# Designing a minibinder against an Hpt domain-containing protein

The target was an Hpt domain-containing protein from unclassified Lachnospiraceae.

Target sequence: MTLREFYDKNGSLDSMMATIPSEAAILRLLGMLTKDETLEELKNAVEANDAPLAFRAAHTLKGTLMNLQITGVQKKASDVTEALRNASSVDEAAMLLPILEEDYHDMMEDLKELLASSAS

Starting binder sequence: MSKKEKKLKKLRETLEKIGKGDVESAKKEISPFFSKFAQKKILKAPKKDAENLIKITVKVYEEELN

A model of the two together, with the target as the first chain:
């Protein structure tokens, strides 16, 4: 999988290059995403029914995906963020979370394939 | 049928079973889709509230699939 193929499925390479005009730098930033724990933090906060903590994790994840121009998954993270904004419970977010996890997982499988191809 | 189309079909069937009062069948169908927390919220809620929770998920799949 090439960097272009990754972004054709998951976002916008043109937008990412406009911000960081270096494929090598983009690949390094994407590599950092494989170590990111923010989705796990969101899942744990929802399980604990901690809406303020879940909001902060969702907002952070949304921001990370936006900065990397991973717009498909970012939309799902935004939906979870809005469900948690000033929320008294995590119930709506808990119904949206499986969809975010599914799309994040599919993107992460593509990313792992991209990074494996680029390490050569 | 796509993976998301299959999930939407099953979620719609789950809504029908909750509407009919068939909670035990609904429980089996939600467990692969939802976390333990979300499953508890759905199964402990009054029937109308349980349906409304599942409809949040259904609406997102419907928007993606048109």
């Amino acid at each position: 999988m090439t960097l272009r193929e990754f972004y054709d499925k998951n976002g916008s390479l043109d937008s990412m290059m406009a911000t960081i005009p270096s494929e090598a730098a983009i690949l390094r930033l994407l590599g950092m995403l494989t170590k990111d724990e923010t989705l796990e933090e969101l899942k744990n906060a929802v399980e604990a029914n901690d809406a303020p903590l879940a909001f902060r994790a969702a907002h952070t994840l949304k921001g990370t995906l936006m900065n990397l121009q991973i717009t498909g998954v970012q939309k799902k993270a935004s939906d979870v963020t809005e469900a948690l904004r000033n929320a008294s419970s995590v119930d709506e977010a808990a119904m949206l979370l499986p969809i975010l996890e599914e799309d994040y997982h599919d993107m992460m499988e593509d990313l792992k394939e991209l990074l494996a191809s680029s390490a050569s | 049928m796509s993976k998301k189309e299959k999930k939407l079909k099953k979620l719609r069937e789950t809504l029908e079973k909750i509407g009919k009062g068939d909670v035990e069948s609904a429980k089996k169908e939600i467990s692969p889709f939802f976390s333990k927390f979300a499953q508890k919220k759905i199964l402990k809620a009054p029937k109308k509230d349980a349906e409304n929770l599942i409809k949040i998920t259904v609406k997102v799949y419907e928007e993606e699939l048109n």

All structures and binding effects described here were predicted by computation, and none was measured.

## The binder's aromatic residues and helix 4

The first trial changed binder phenylalanine 37 to glutamate, and predicted binding was much weaker. From helix 3, Phe37 had rested against the target's Glu47, Asn49, Val90 and Ala94, whereas the variant could not be placed reliably. Losing the ring and bringing a negative charge near target Glu47 and Asp91 probably both hurt. The starting design remained the parent sequence, the one on which further mutations were made.

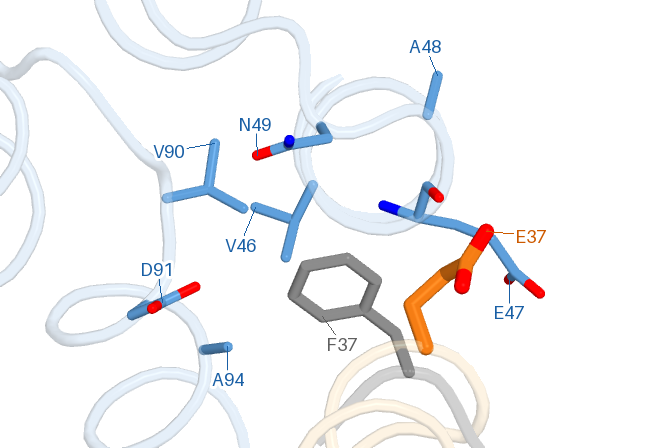
Phenylalanine 37 to glutamate, overlaid on the parent's pose near target Glu47, Val90 and Asp91, with the old side chain gray, the new one orange and target residues blue. The close-ups each come from a single predicted structure, whose polar contacts are dashed; only those that persist from model to model count as bonds in the text.

Trial 2 combined phenylalanine 33 to tryptophan, isoleucine 42 to arginine and glutamate 64 to asparagine. Predicted affinity fell sharply, and the binding geometry became uncertain. Phe33 had only grazed target Pro98, but Ile42 had lain against target Met95, and Glu64 had formed a salt bridge with target Lys76. A charge on a nonpolar contact or the lost bridge could have been responsible.

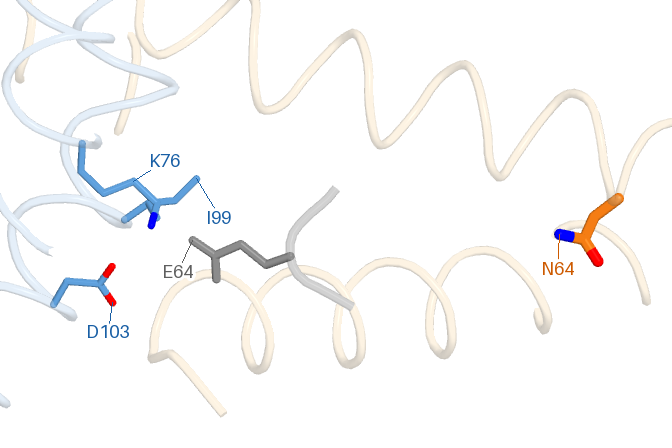
Glutamate 64 to asparagine, overlaid on the parent's pose beside target Lys76, Ile99 and Asp103.

With phenylalanine 34 to lysine, lysine 41 to tyrosine and glutamate 64 to arginine, trial 3 gave far weaker predicted binding. Phe34, in a loop, had covered target Met95 and Pro98, while Lys41 and Glu64 had paired with target Asp91 and Lys76, respectively. The variant gave up the ring and both charge pairings, and no dependable complex emerged.

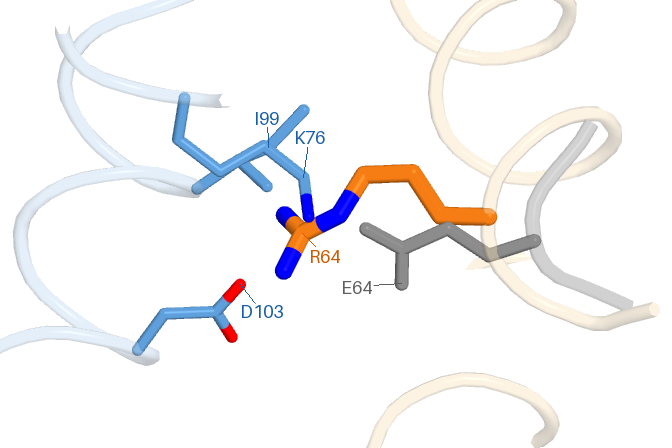
Glutamate 64 to arginine, superimposed on the parent's pose near target Lys76 and Asp103.

Trial 4 introduced phenylalanine 34 to isoleucine, phenylalanine 37 to tryptophan and threonine 57 to tyrosine, and predicted affinity dropped steeply. Thr57, in helix 4, had hydrogen-bonded to the backbone of target Met95 and touched Ile99. Larger rings at 37 and 57 may have crowded the interface, but the variant's placement was too doubtful to tell.

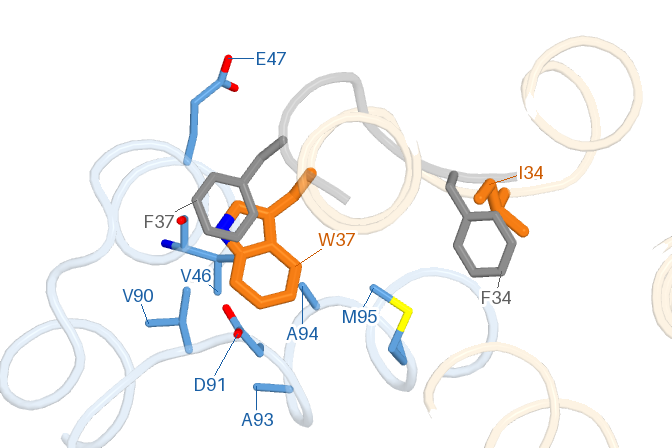
Phenylalanine 37 to tryptophan and phenylalanine 34 to isoleucine, overlaid on the parent's pose around target Val90, Ala94 and Met95.

## Around target Met95 and Asp91

Changing leucine 53 to glycine in trial 5 made predicted binding much weaker. Leu53 had pressed against target Met95 from helix 4, and without it no reliable binding mode was found. Glycine removed that nonpolar contact and may also have loosened the helix.

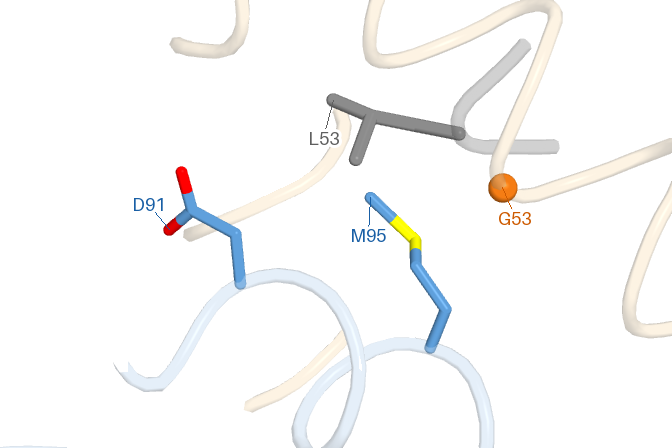
Leucine 53 to glycine beside target Asp91 and Met95.

Trial 6 joined phenylalanine 33 to valine, phenylalanine 34 to methionine and leucine 53 to methionine. Predicted affinity fell. Met53 kept target Met95 and reached Asp91, but neither Val33 nor Met34 held target Pro98. Binder Tyr61 also lost its hydrogen bond to target Glu102. New polar contacts from Lys3 and Lys41 apparently did not compensate, and the parent sequence stayed unchanged.

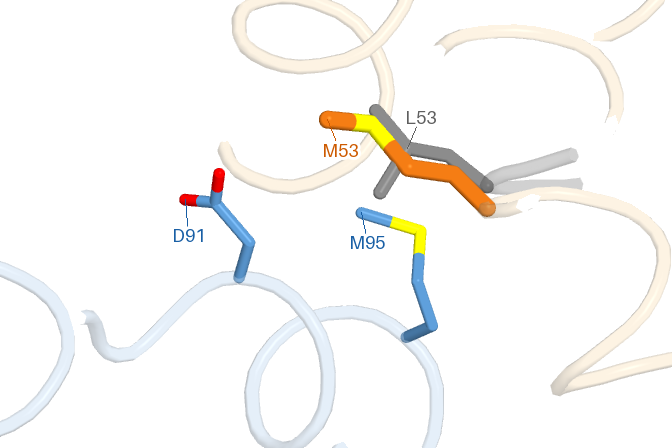
Leucine 53 to methionine, with target Asp91 and Met95.

In trial 7, isoleucine 42 to leucine made predicted binding much stronger. Both side chains touched target Met95, so that contact alone did not explain the gain. Elsewhere, binder Ser35 and the Phe37 backbone formed hydrogen bonds to target Glu47, and Lys3 settled against target Glu102. Leucine, which suits helices better than isoleucine, may have improved the seating of helix 3. This variant became the parent sequence.

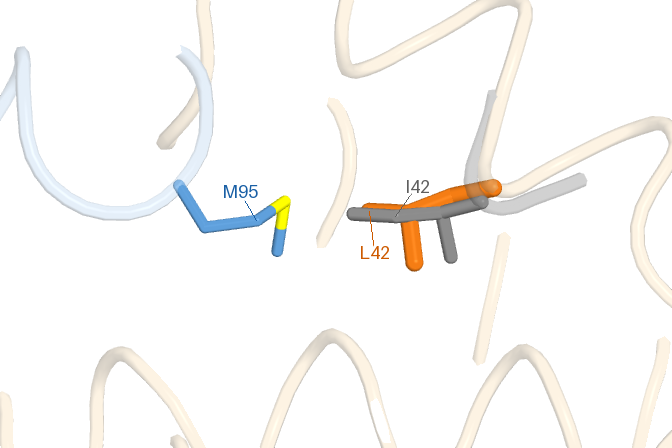
Isoleucine 42 to leucine next to target Met95.

Predicted affinity rose when trial 8 changed phenylalanine 37 to tyrosine. The ring preserved its earlier contacts and now also touched and hydrogen-bonded to target Asp91. The added hydroxyl plausibly suited this partly polar patch, and Tyr37 was carried forward.

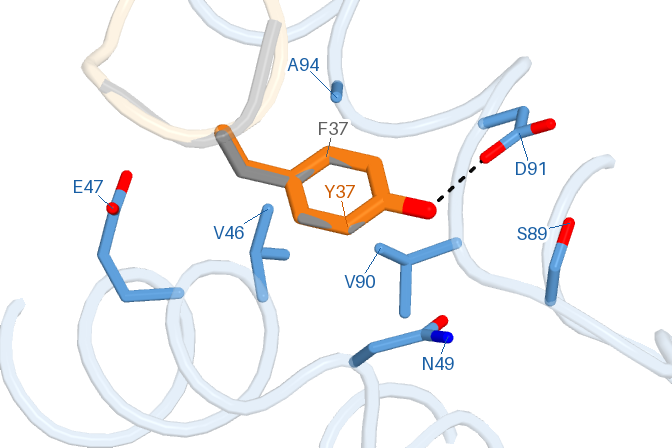
Phenylalanine 37 to tyrosine among target Glu47, Asn49, Val90, Asp91 and Ala94.

## Helix 1 and the region near target Glu47

Trial 9 brought together lysine 4 to arginine, phenylalanine 34 to tryptophan and leucine 42 to phenylalanine, and predicted binding was far weaker. Lys4, in helix 1, had lain along target Ile99 and Glu102 and paired with Asp103. The other two positions both met target Met95, so enlarging them together may have overfilled that space, although the model gave no trustworthy arrangement.

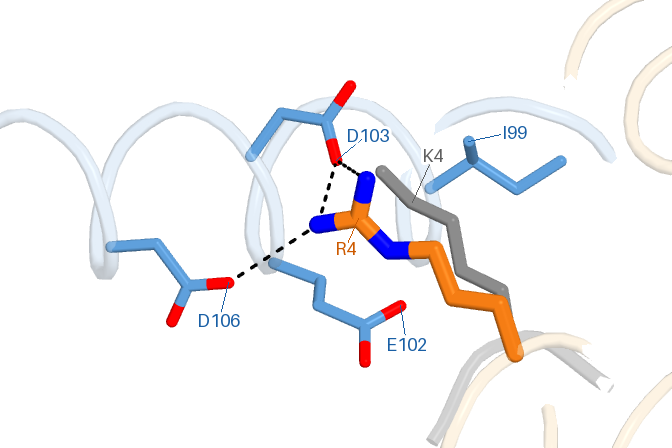
Lysine 4 to arginine near target Ile99, Glu102, Asp103 and Asp106.

For trial 10, the mutations were lysine 7 to phenylalanine, tyrosine 37 to glutamate and leucine 53 to methionine. Predicted affinity fell heavily, leaving the complex poorly defined. Phe7 could not replace the salt bridge from Lys7 to target Glu102. Glu37 had already been damaging alone, making it a likely contributor.

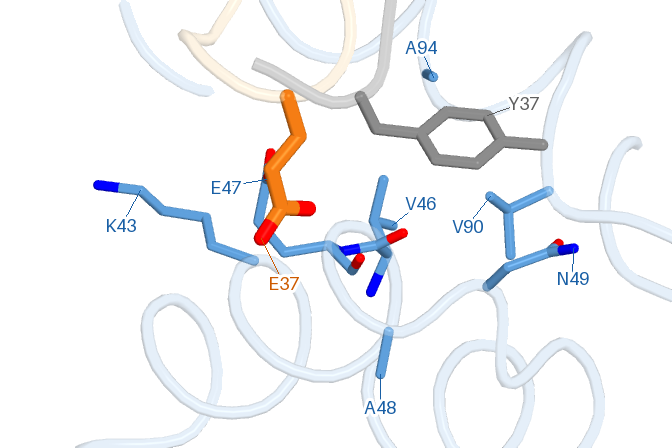
Tyrosine 37 to glutamate, overlaid on the parent's pose near target Glu47, Asn49, Val90 and Ala94.

Serine 35 to asparagine, in trial 11, left predicted binding essentially unchanged. Asn35 maintained the loop's hydrogen bond to target Glu47 and added some packing there, while contacts around target Ile99 and Lys76 were reshuffled. Either small polar residue seemed adequate, and Ser35 was retained.

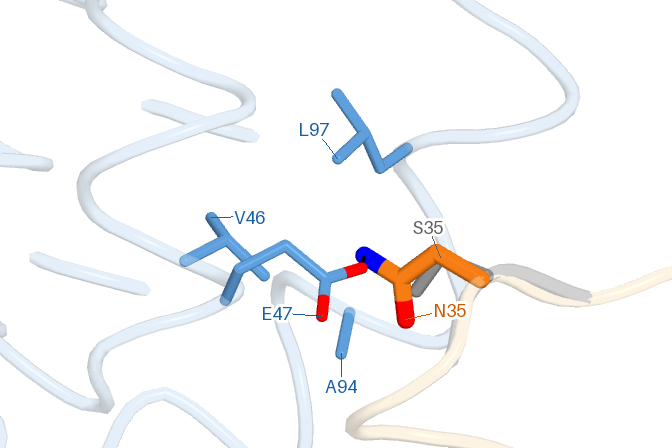
Serine 35 to asparagine beside target Val46 and Glu47.

Trial 12 tested lysine 4 to arginine alone, and predicted binding was weaker. Arg4 formed salt bridges with target Glu102, Asp103 and Asp106, but gave up lysine's packing against Ile99 and Glu102. Binder Glu64 also lost touch with Ile99. Close packing may have been worth more than extra bridges, which must compete with water at an exposed surface. The parent sequence kept Lys4.

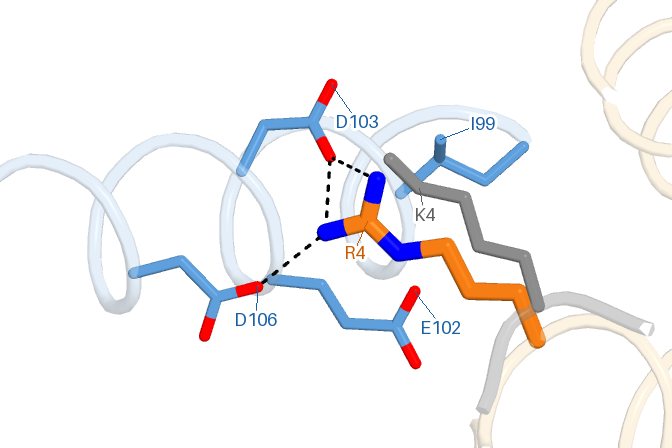
Lysine 4 to arginine, with target Ile99, Glu102, Asp103 and Asp106.

## The charged rim

Trial 13 combined lysine 40 to arginine, lysine 44 to asparagine and valine 60 to alanine, and predicted affinity rose. Lys40 had made no lasting contact, whereas Arg40 formed a salt bridge with target Glu47, which lost its hydrogen bond to binder Ser35. Position 44 stayed clear of the target, and Ala60 only brushed target Leu96 and Ile99, where valine had packed. The new bridge was a plausible cause but was not isolated. All three mutations entered the parent sequence.

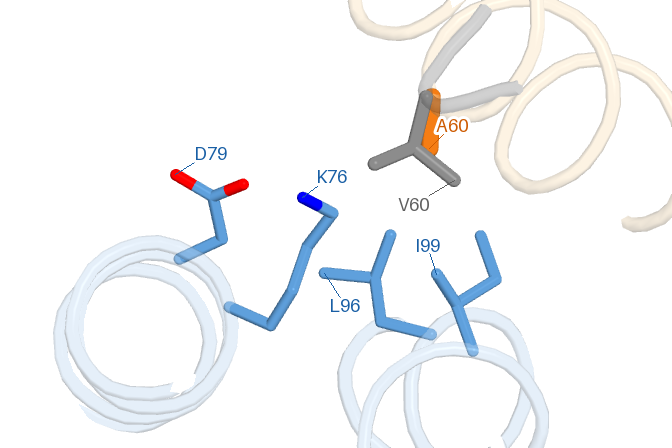
Valine 60 to alanine near target Lys76, Leu96 and Ile99.

Trial 14 made the mutations lysine 3 to arginine, lysine 36 to proline and glutamate 63 to lysine, giving stronger predicted binding. Arg3 kept the bridge to target Glu102, lay against that residue and also reached Asp106. Lys63 paired with target Asp79, where glutamate had made no stable contact. Pro36, like the lysine before it, scarcely met target Glu47. Better charge matching probably helped, and all three were carried forward.

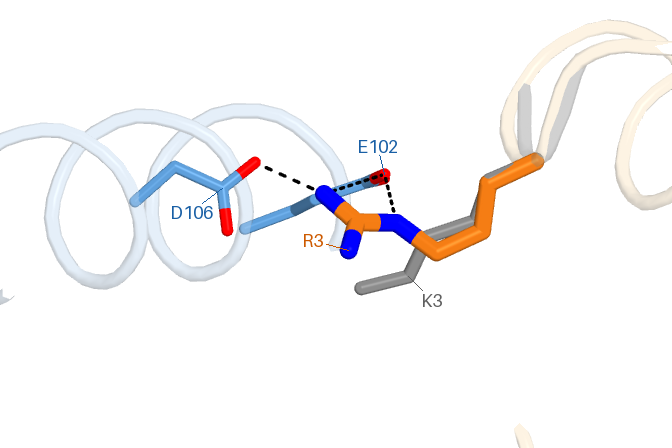
Lysine 3 to arginine beside target Glu102 and Asp106.

Tyrosine 37 to histidine in trial 15 made little difference to predicted affinity. The smaller ring lost packing against target Glu47, Asp91 and Ala94 and a hydrogen bond to Asn49, but still hydrogen-bonded to Asp91. Binder Ser35 and Pro36 gained contacts with target Glu47, perhaps offsetting the losses. Tyr37 stayed in the parent sequence.

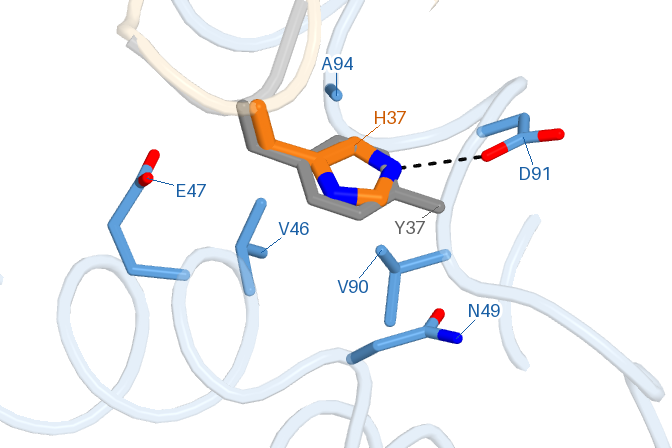
Tyrosine 37 to histidine among target Glu47, Asn49, Val90 and Asp91.

Trial 16 changed phenylalanine 34 to tryptophan, arginine 40 to tyrosine and glutamate 64 to glycine. Predicted binding was much weaker. Trp34 still covered target Met95 and Pro98, but Tyr40 lost the bridge to target Glu47, and Gly64 lost both the bridge to target Lys76 and the contact with Ile99. These losses offered a likely explanation, though a cost from tryptophan could not be excluded. The variant was set aside.

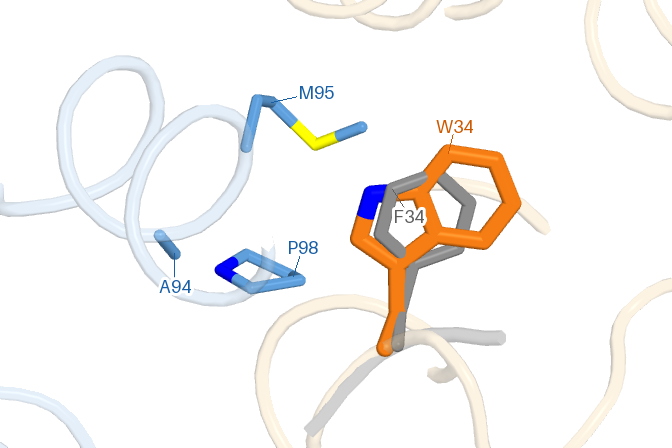
Phenylalanine 34 to tryptophan against target Ala94, Met95 and Pro98.

## What the target favored

The best design came from trial 14. It had a confidently modelled interface and far stronger predicted binding than the starting design.

Final binder sequence: MSRKEKKLKKLRETLEKIGKGDVESAKKEISPFFSPYAQRKLLNAPKKDAENLIKITVKAYEKELN

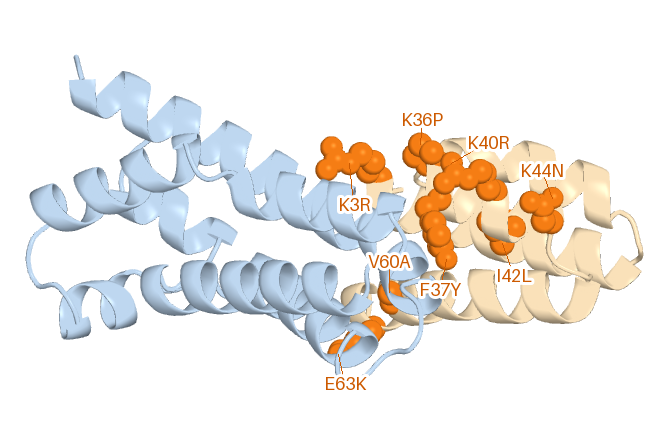
The final complex, with the target pale blue, the binder pale orange and side chains that differ from the start shown as orange spheres.

The predictions favored a nonpolar center around target Met95 and Pro98, supplied by binder Phe33, Phe34, Leu42, Leu53 and Ile56, with Thr57 bonding to the Met95 backbone. Leucine was clearly preferred over isoleucine at 42. Position 37 did best with a ring able to hydrogen-bond to target Asp91, either tyrosine or histidine.

Around this center, the favored designs complemented a mostly acidic rim. Binder Arg3, Lys4 and Lys7 faced the target's Glu102, Asp103 and Asp106, with Tyr61 also bonding to Glu102. Arg40 met target Glu47, Lys41 met Asp91 and Lys63 met Asp79, while acidic Glu64 paired with the target's Lys76.

The predictions argued against glutamate at 37, glycine at 53 and arginine at 4. Every variant that replaced Phe34 or Glu64 also had weaker predicted binding, but each carried other mutations, so the case for preserving those two residues was less direct.